# Designing a nanobody against SPCC1442.07c

The target was the ubiquitin and WLM domain-containing metalloprotease SPCC1442.07c of Schizosaccharomyces pombe.

Target sequence: GSIYTFNELVVLDYPHKDRALRYLERLRDDTGIKKIMDSHRWTVPLLSEMDPAEHTRHDSKTLGLNHNQGAHIELRLRTDRYDGFRDYKTVKSTLIHQLTHNVHGEHDSSFWELFRQLTKEADAADLL

Starting nanobody (both chains numbered sequentially): EVQLVESGGGLVQAGGSLRLSCVASGITISNSYMAWYRQPPGNERDWVATIGRRRTYYADSVKGRFTVSRDNAKNTLYLQMNSLEPEDTATYYCWDIQRYIWGQGTLVTVSS

Folding the sequences together gives this model.
């Protein structure tokens, strides 16, 4: 496989953690995500599940976090510690948002331009 | 009841060494994904290292100088910091990634 990927997938020690792990695996193996990772030569050592009870405030940190320009990305996969798994398209969009933080720390015009570009790249890859 | 407690921080001269400890209580951290983070004064929290079941990952800025290890018998995670630089000054935190538990932090000050 490509070295431009997520090296470790780590889920929380809550019920249905096998489903949470398969969710992260689906994202890692997503054709669009793989395409943008390859195109931008990104390797993310750790992709992990964010605790549903953390970061309830409304901002980008509420749905995901990017630590140290892609060293560790967290994603909120569910609405509670038992089930309530979030829609795949929404979580995938959140991942693309966090990958944009590999390049832009602030939500300025450059951030949103790159986010839009990455979204288009991922969508185009899905059609092939 | 469940907590991680860091210790071993302090004042050290540039070029010196310190070993930080992170003692877990209420949980067992053997084979858990654990990380060290640090927060320099006035800055955001930065990733330092992650230890998983088979591999350890380090930030480029500490690679070769810092070593993470774990003592399962003592339920303790360690960060050995060598060749310290003033830029290493920060509050250091340990984190159990799978349980989403952070420690309270221990301050390391490196003087020039």
């Amino acid at each position: 496989g490509s070295i431009y990927t997520f090296n470790e997938l780590v889920v929380l020690d809550y019920p249905h953690k096998d489903r949470a792990l398969r969710y992260l695996e689906r994202l890692r193996d997503d054709t669009g995500i793989k395409k943008i990772m390859d195109s931008h030569r990104w390797t993310v050592p750790l992709l992990s599940e964010m605790d549903p009870a953390e970061h309830t405030r409304h901002d980008s940190k509420t749905l995901g976090l990017n630590h140290n320009q892609g060293a560790h990305i967290e994603l909120r996969l569910r609405t509670d510690r038992y089930d309530g798994f979030r829609d795949y398209k929404t979580v995938k969009s959140t991942l693309i948002h966090q990958l944009t933080h590999n390049v832009h720390g602030e939500h300025d015009s450059s951030f949103w331009e790159l986010f839009r570009q990455l979204t288009k790249e991922a969508d185009a890859a899905d059609l092939l | 009841e469940v907590q991680l407690v860091e210790s071993g921080g302090g004042l050290v001269q540039a070029g010196g060494s310190l070993r930080l400890s992170c003692v877990a209580s209420g949980i067992t951290i053997s084979n858990s994904y654990m990380a060290w983070y640090r927060q320099p004064p006035g800055n955001e929290r930065d990733w330092v290292a992650t230890i998983g079941r088979r591999r350890t990952y380090y930030a480029d800025s500490v690679k070769g100088r810092f070593t993470v290890s774990r003592d399962n018998a003592k339920n303790t995670l360690y960060l050995q910091m060598n060749s310290l630089e003033p830029e290493d000054t920060a509050t250091y935190y340990c984190w159990d990634i799978q349980r989403y538990i952070w420690g309270q932090g221990t301050l390391v000050t490196v003087s020039s």

All structures and binding effects described here were computed, and none were measured.

## Candidate 1

Predicted affinity after mutating the nanobody's Arg54 to Lys turned out essentially unchanged. Neither residue made steady contact with the target from this CDR2 position, and the starting sequence remained the working design.

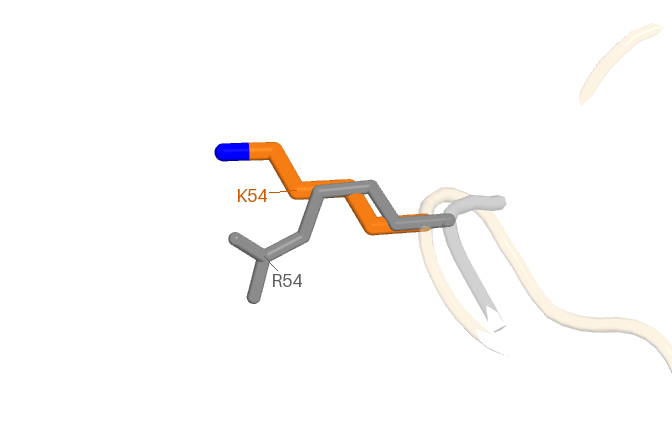
Arg54 to Lys, with the old side chain gray and the new one orange; target residues, blue in these close-ups, are too distant to appear. In every panel, a dashed line is a polar contact in that particular model; the text follows the consensus of the predictions, so the two can differ.

## Candidate 2

Per the model, Tyr33 to Glu in CDR1 lowered affinity. Tyrosine had hydrogen-bonded to target Glu8 and packed against it and Val10. Glutamate kept only the Val10 contact and brought a negative charge near Glu8, probably replacing attraction with repulsion. The mutation was discarded.

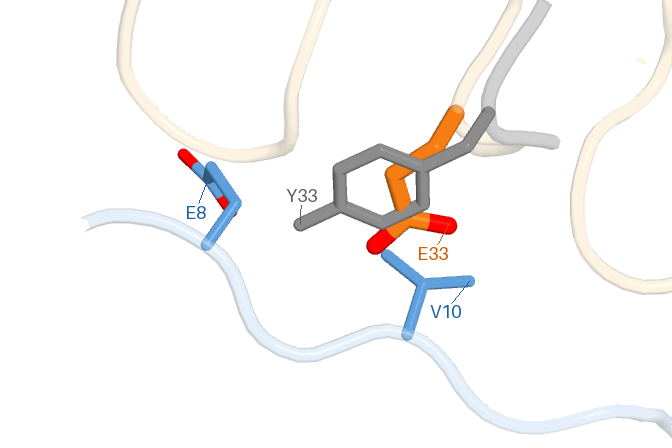
Tyr33 to Glu beside target Glu8 and Val10.

## Candidate 3

As a result of Thr50 to Val and Thr56 to Leu, both in CDR2, predicted affinity increased. Thr50 had only grazed target Leu46, whereas valine, with a methyl replacing the hydroxyl, packed against it. Position 56 made no steady contact either way. Hydrophobic packing was a plausible explanation, although neither mutation was tested alone. Both entered the working design.

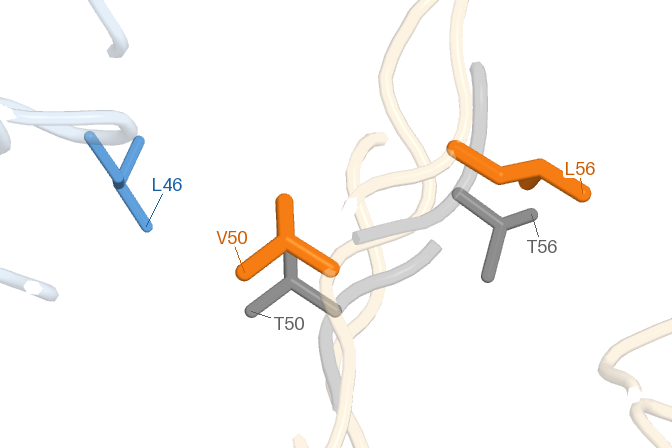
Thr50 to Val and Thr56 to Leu, with target Leu46.

## Candidate 4

When Arg53 to Asp in CDR2 and Ile97 to Phe in CDR3 were introduced, modelled binding was weakened. Aspartate lost arginine's marginal contact with target Glu8. Phenylalanine left target Val10, where isoleucine had packed, for Leu46 and His72, while the nanobody's Trp95 lost its own contact with His72. The larger ring may have disturbed its neighbors. Neither mutation was kept.

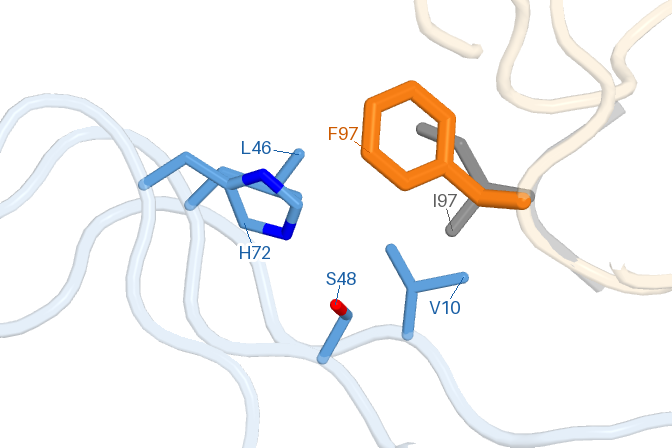
Ile97 to Phe among target Val10, Leu46, Ser48 and His72.

## Candidate 5

Predicted affinity following Tyr33 to Thr and Tyr100 to Phe turned out lower. Threonine still touched target Val10 but lost the hydrogen bond to Glu8. In CDR3, Tyr100 had packed against target Leu12, Met50, Asp51, Glu54 and Glu74, hydrogen-bonding to the last. Phenylalanine, lacking the hydroxyl, lost Met50 and Glu74. Either mutation could have been responsible, and both were dropped.

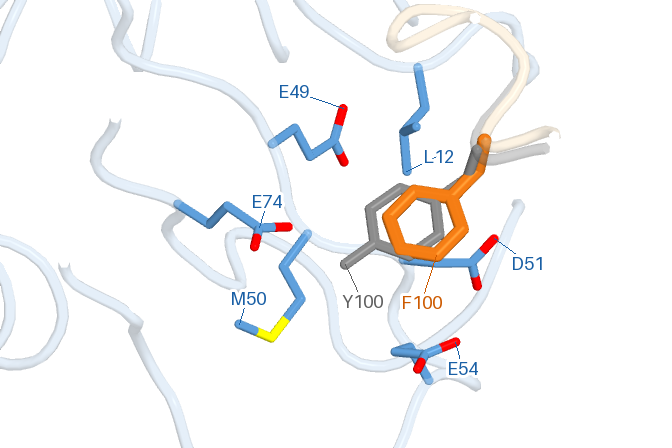
Tyr100 to Phe with target Leu12, Glu49, Met50, Asp51, Glu54 and Glu74.

## Candidate 6

According to the model, Trp95 to Asn with Gln98 to Arg, both in CDR3, sharply lowered affinity. The small asparagine lost tryptophan's packing on target His72 and Glu74. Arginine preserved a backbone hydrogen bond to target Asp13, but gave up glutamine's contact with Val10 and approached the like-charged Lys17. Lost packing and repulsion may both have contributed, and the pair was rejected.

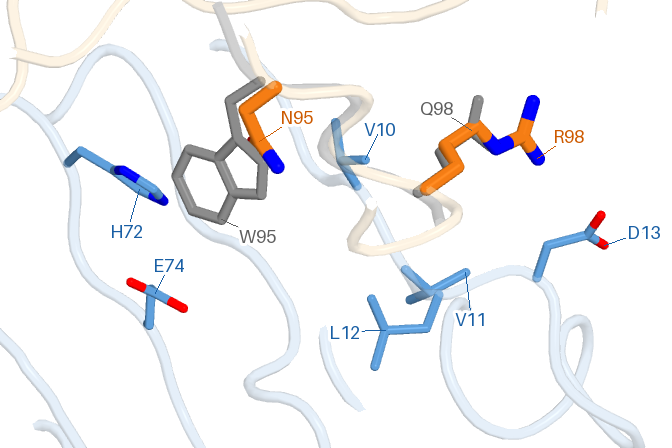
Trp95 to Asn and Gln98 to Arg, with target Val10 to Asp13, His72 and Glu74.

## Candidate 7

With Arg54 to Lys and Arg55 to Gly, computed affinity increased. Neither arginine had engaged the target steadily. Lys54 now hydrogen-bonded to the backbone of target Asn7 and packed on Glu8, despite lying near the positive Arg28. The backbones of both new residues also hydrogen-bonded to Glu8.

Since Lys54 alone had been neutral in the starting sequence, the flexible glycine may have let CDR2 settle against the target. Both mutations were carried forward.

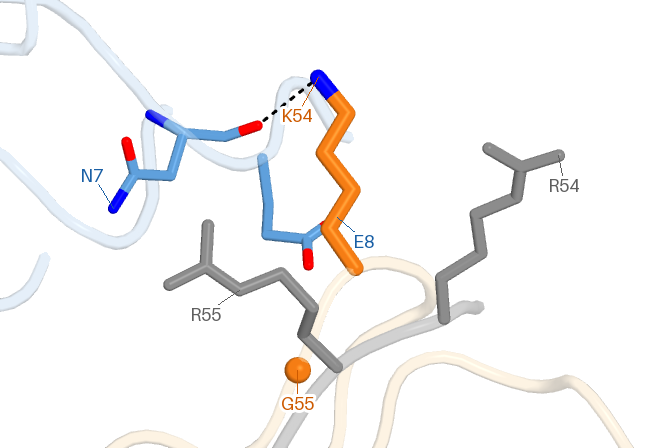
Arg54 to Lys and Arg55 to Gly beside target Asn7 and Glu8.

## Candidate 8

When Tyr33 to Asp and Tyr57 to Asn were introduced, predicted binding was greatly weakened. Aspartate placed a negative charge near target Glu8, as glutamate had. In CDR2, Tyr57 had packed on target Asn7, Glu8 and Pro45 and hydrogen-bonded to Glu8; asparagine retained only Pro45. A new salt bridge from the nanobody's Arg53 to Glu8 apparently could not compensate, and the working design stood.

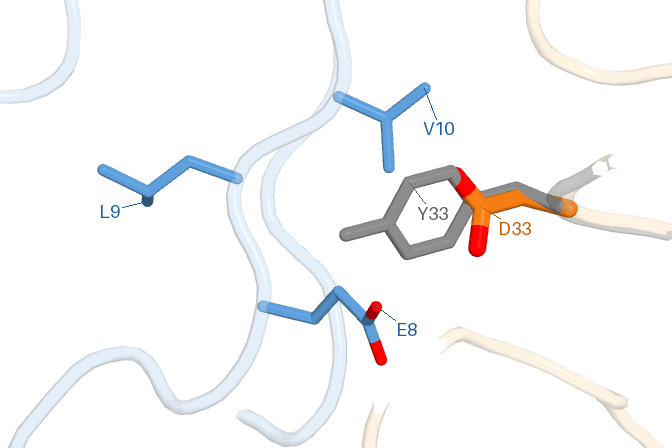
Tyr33 to Asp beside target Glu8, Leu9 and Val10.

## Candidate 9

Modelled affinity following Gln98 to Asn turned out higher. The shorter side chain traded packing on target Val10 for a hydrogen bond to the backbone of Val11, while the backbone bond to Asp13 persisted. The amide was probably better placed at this length, even though the nanobody's Gly55 lost its bond to target Glu8. Asn98 joined the working design.

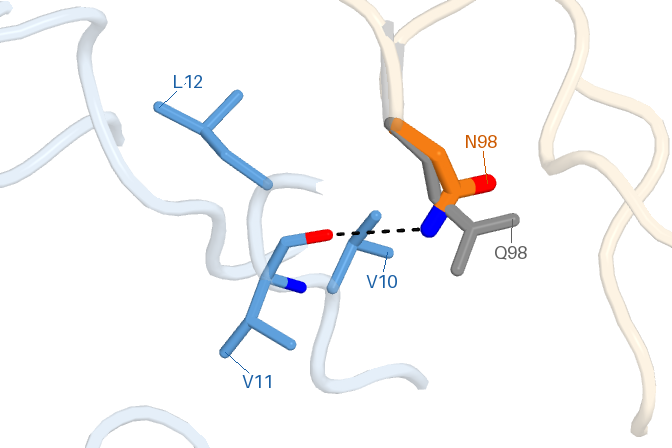
Gln98 to Asn beside target Val10, Val11 and Leu12.

## Candidate 10

Per the model, Ile97 to Phe with Tyr100 to Arg lowered affinity drastically. No reliable binding arrangement emerged, so new contacts could not be assigned. Arginine might have seemed suited to the acidic target residues around Tyr100, but charge did not rescue a design lacking both that ring and the isoleucine on target Val10. Both mutations were discarded.

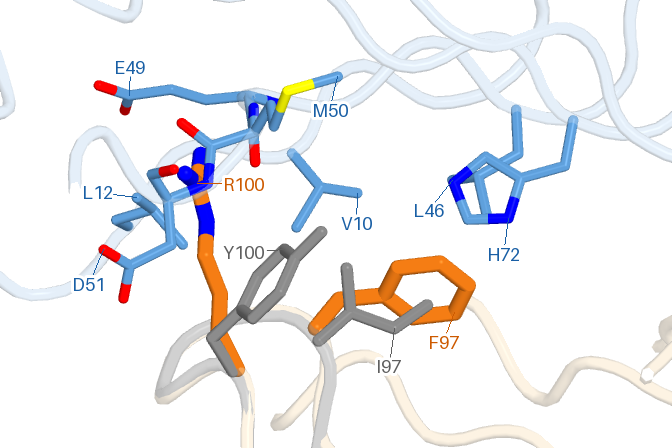
Ile97 to Phe and Tyr100 to Arg, overlaid on the earlier design's pose, with target residues including Val10, Leu12, Asp51 and His72.

## Candidate 11

As a result of Arg53 to Gly and Tyr100 to Gly, predicted affinity decreased steeply. Position 53 lost its backbone hydrogen bond to target Glu8. Gly100 merely brushed target Leu12 and Asp51, leaving the tyrosine's broad contact surface mostly vacant. That was the likelier cause, though the effects were not separated. The working design was retained.

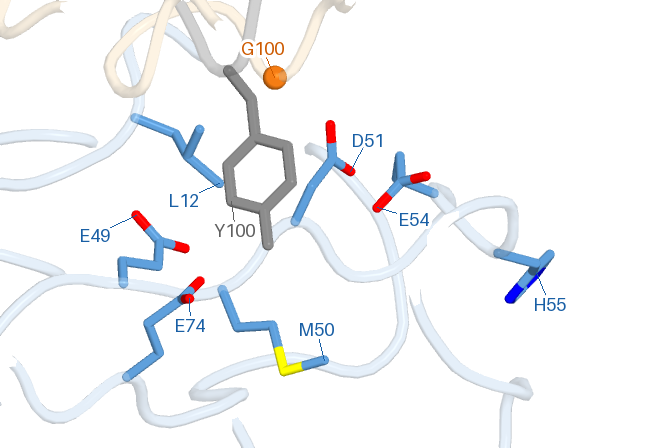
Tyr100 to Gly amid target residues including Leu12, Met50, Asp51, Glu54 and Glu74.

## Candidate 12

When Gly55 to Leu and Trp95 to Ser were introduced, computed binding was weakened. Leucine packed on target Glu8, Pro45 and Leu46, where glycine had made little contact. Serine, however, lost target His72 and Glu74, and the framework residues Tyr37 and Trp47 lost hydrogen bonds to target His72 and Asn68, respectively. These losses seemingly outweighed the added packing, and neither mutation was kept.

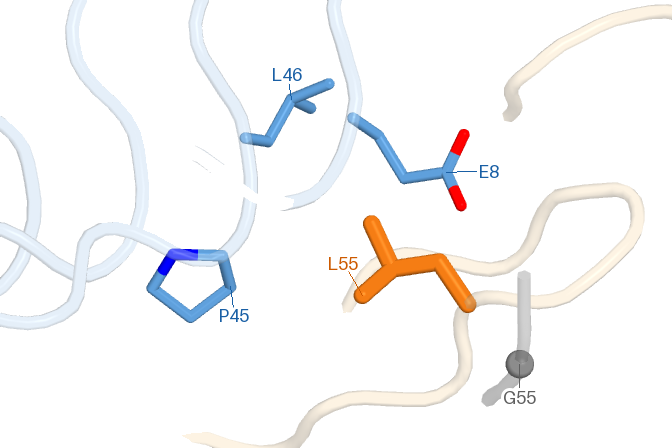
Gly55 to Leu beside target Glu8, Pro45 and Leu46.

## Candidate 13

Predicted affinity following Tyr33 to Trp turned out about the same. Tryptophan preserved packing on target Glu8 and Val10, although hydrogen bonds from nanobody positions 33, 53 and 54 disappeared. This suggested that a large aromatic ring mattered more here than the hydroxyl. With no clear gain, Tyr33 stayed.

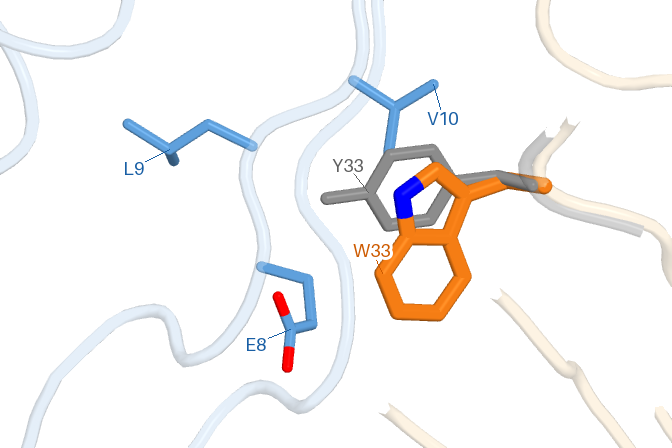
Tyr33 to Trp beside target Glu8, Leu9 and Val10.

## Candidate 14

In the model, Val50 to Thr with Arg53 to Gln lowered affinity. Threonine still packed on target Leu46, and glutamine kept the backbone hydrogen bond to Glu8, so the contacts did not explain the decline. A more polar position 50 or the lost positive charge might have mattered. Both mutations were dropped.

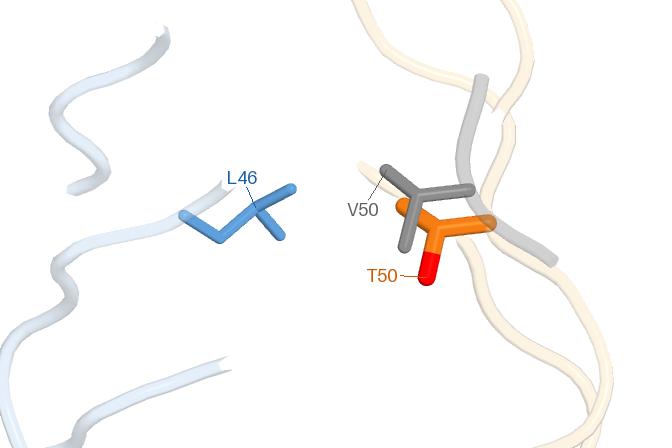
Val50 to Thr beside target Leu46.

## Candidate 15

With Gly55 to Ser and Tyr57 to Phe, predicted affinity decreased. Serine, like glycine, scarcely reached target Glu8. Phenylalanine kept target Pro45 but lost Asn7 and Glu8, and the nanobody's Arg53 and Lys54 lost their hydrogen bonds. The tyrosine hydroxyl, glycine's flexibility or both may have held CDR2 in place. The working design stood.

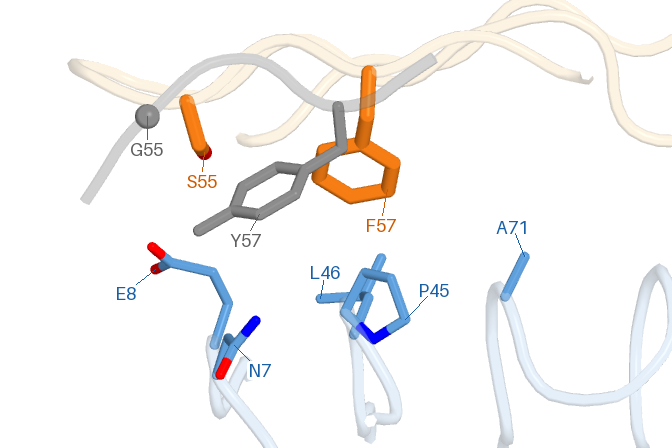
Gly55 to Ser and Tyr57 to Phe, with target Asn7, Glu8, Pro45, Leu46 and Ala71.

## Candidate 16

When Ile97 to Thr and Tyr100 to Val were introduced, modelled binding was severely weakened. The complex could not be modelled with confidence. Both side chains were smaller, plausibly removing too much packing from target Val10 and the patch around Leu12 and Glu74. The pair was rejected.

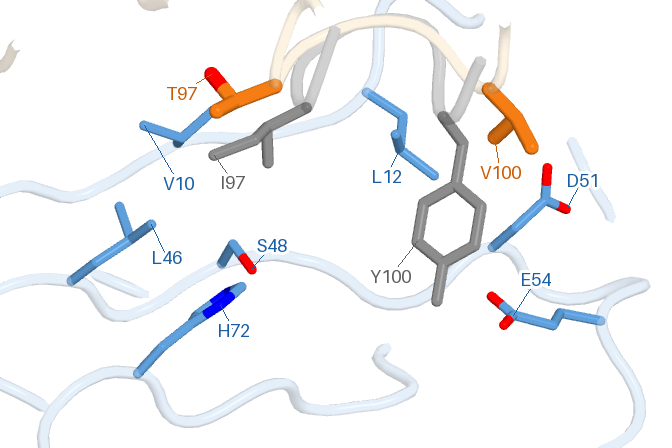
Ile97 to Thr and Tyr100 to Val, with target residues including Val10, Leu12, Asp51 and Glu54.

## Candidate 17

Predicted affinity following Tyr33 to Ser and Gly55 to Ser turned out much lower. Ser33 touched target Val10 but no longer Glu8, and Ser55 made no steady contact. The nanobody's Lys54 also lost its hold on target Asn7 and Glu8, suggesting that the whole network there had loosened. Neither mutation was kept.

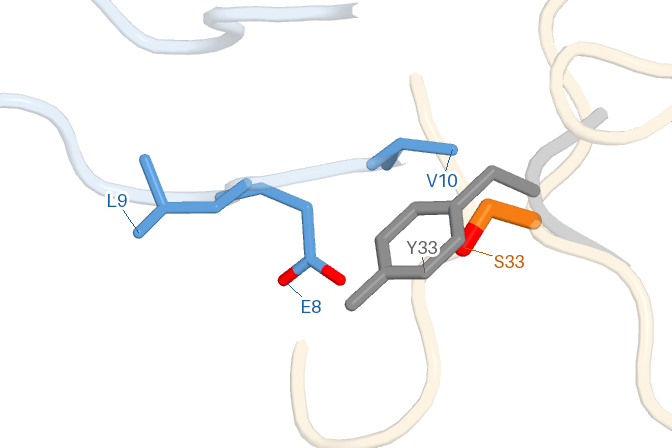
Tyr33 to Ser beside target Glu8, Leu9 and Val10.

## The final design and what the target favored

Candidate 9 was the best design overall, with a confidently modelled interface and far stronger predicted binding than the start. It carried Thr50 to Val, Arg54 to Lys, Arg55 to Gly, Thr56 to Leu and Gln98 to Asn.

Final sequence: EVQLVESGGGLVQAGGSLRLSCVASGITISNSYMAWYRQPPGNERDWVAVIGRKGLYYADSVKGRFTVSRDNAKNTLYLQMNSLEPEDTATYYCWDINRYIWGQGTLVTVSS

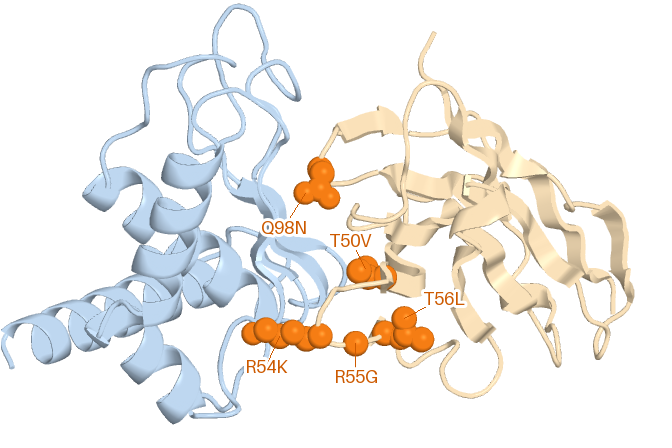
The final complex, with the target pale blue, the nanobody pale orange and side chains that differ from the start as orange spheres.

Around target Glu8, the predictions favored a large aromatic residue at nanobody position 33, tyrosine at 57, and Arg53 and Lys54 followed by glycine. They also favored hydrophobic Val50 against target Leu46.

In CDR3, they favored Trp95 against target His72 and Glu74, Ile97 on Val10, the short amide of Asn98 at the Val11 backbone, and Tyr100 spanning Leu12, Met50, Asp51, Glu54 and Glu74. Framework Tyr37 and Trp47 contacted target His67, Asn68, Ala71 and His72, but were never varied.

The predictions argued against acidic side chains near target Glu8, small replacements for the interface aromatics, and arginine at nanobody position 98 or 100. Because most mutations came in pairs, the firmest single-position lessons were to keep position 33 aromatic rather than acidic and to use asparagine at 98.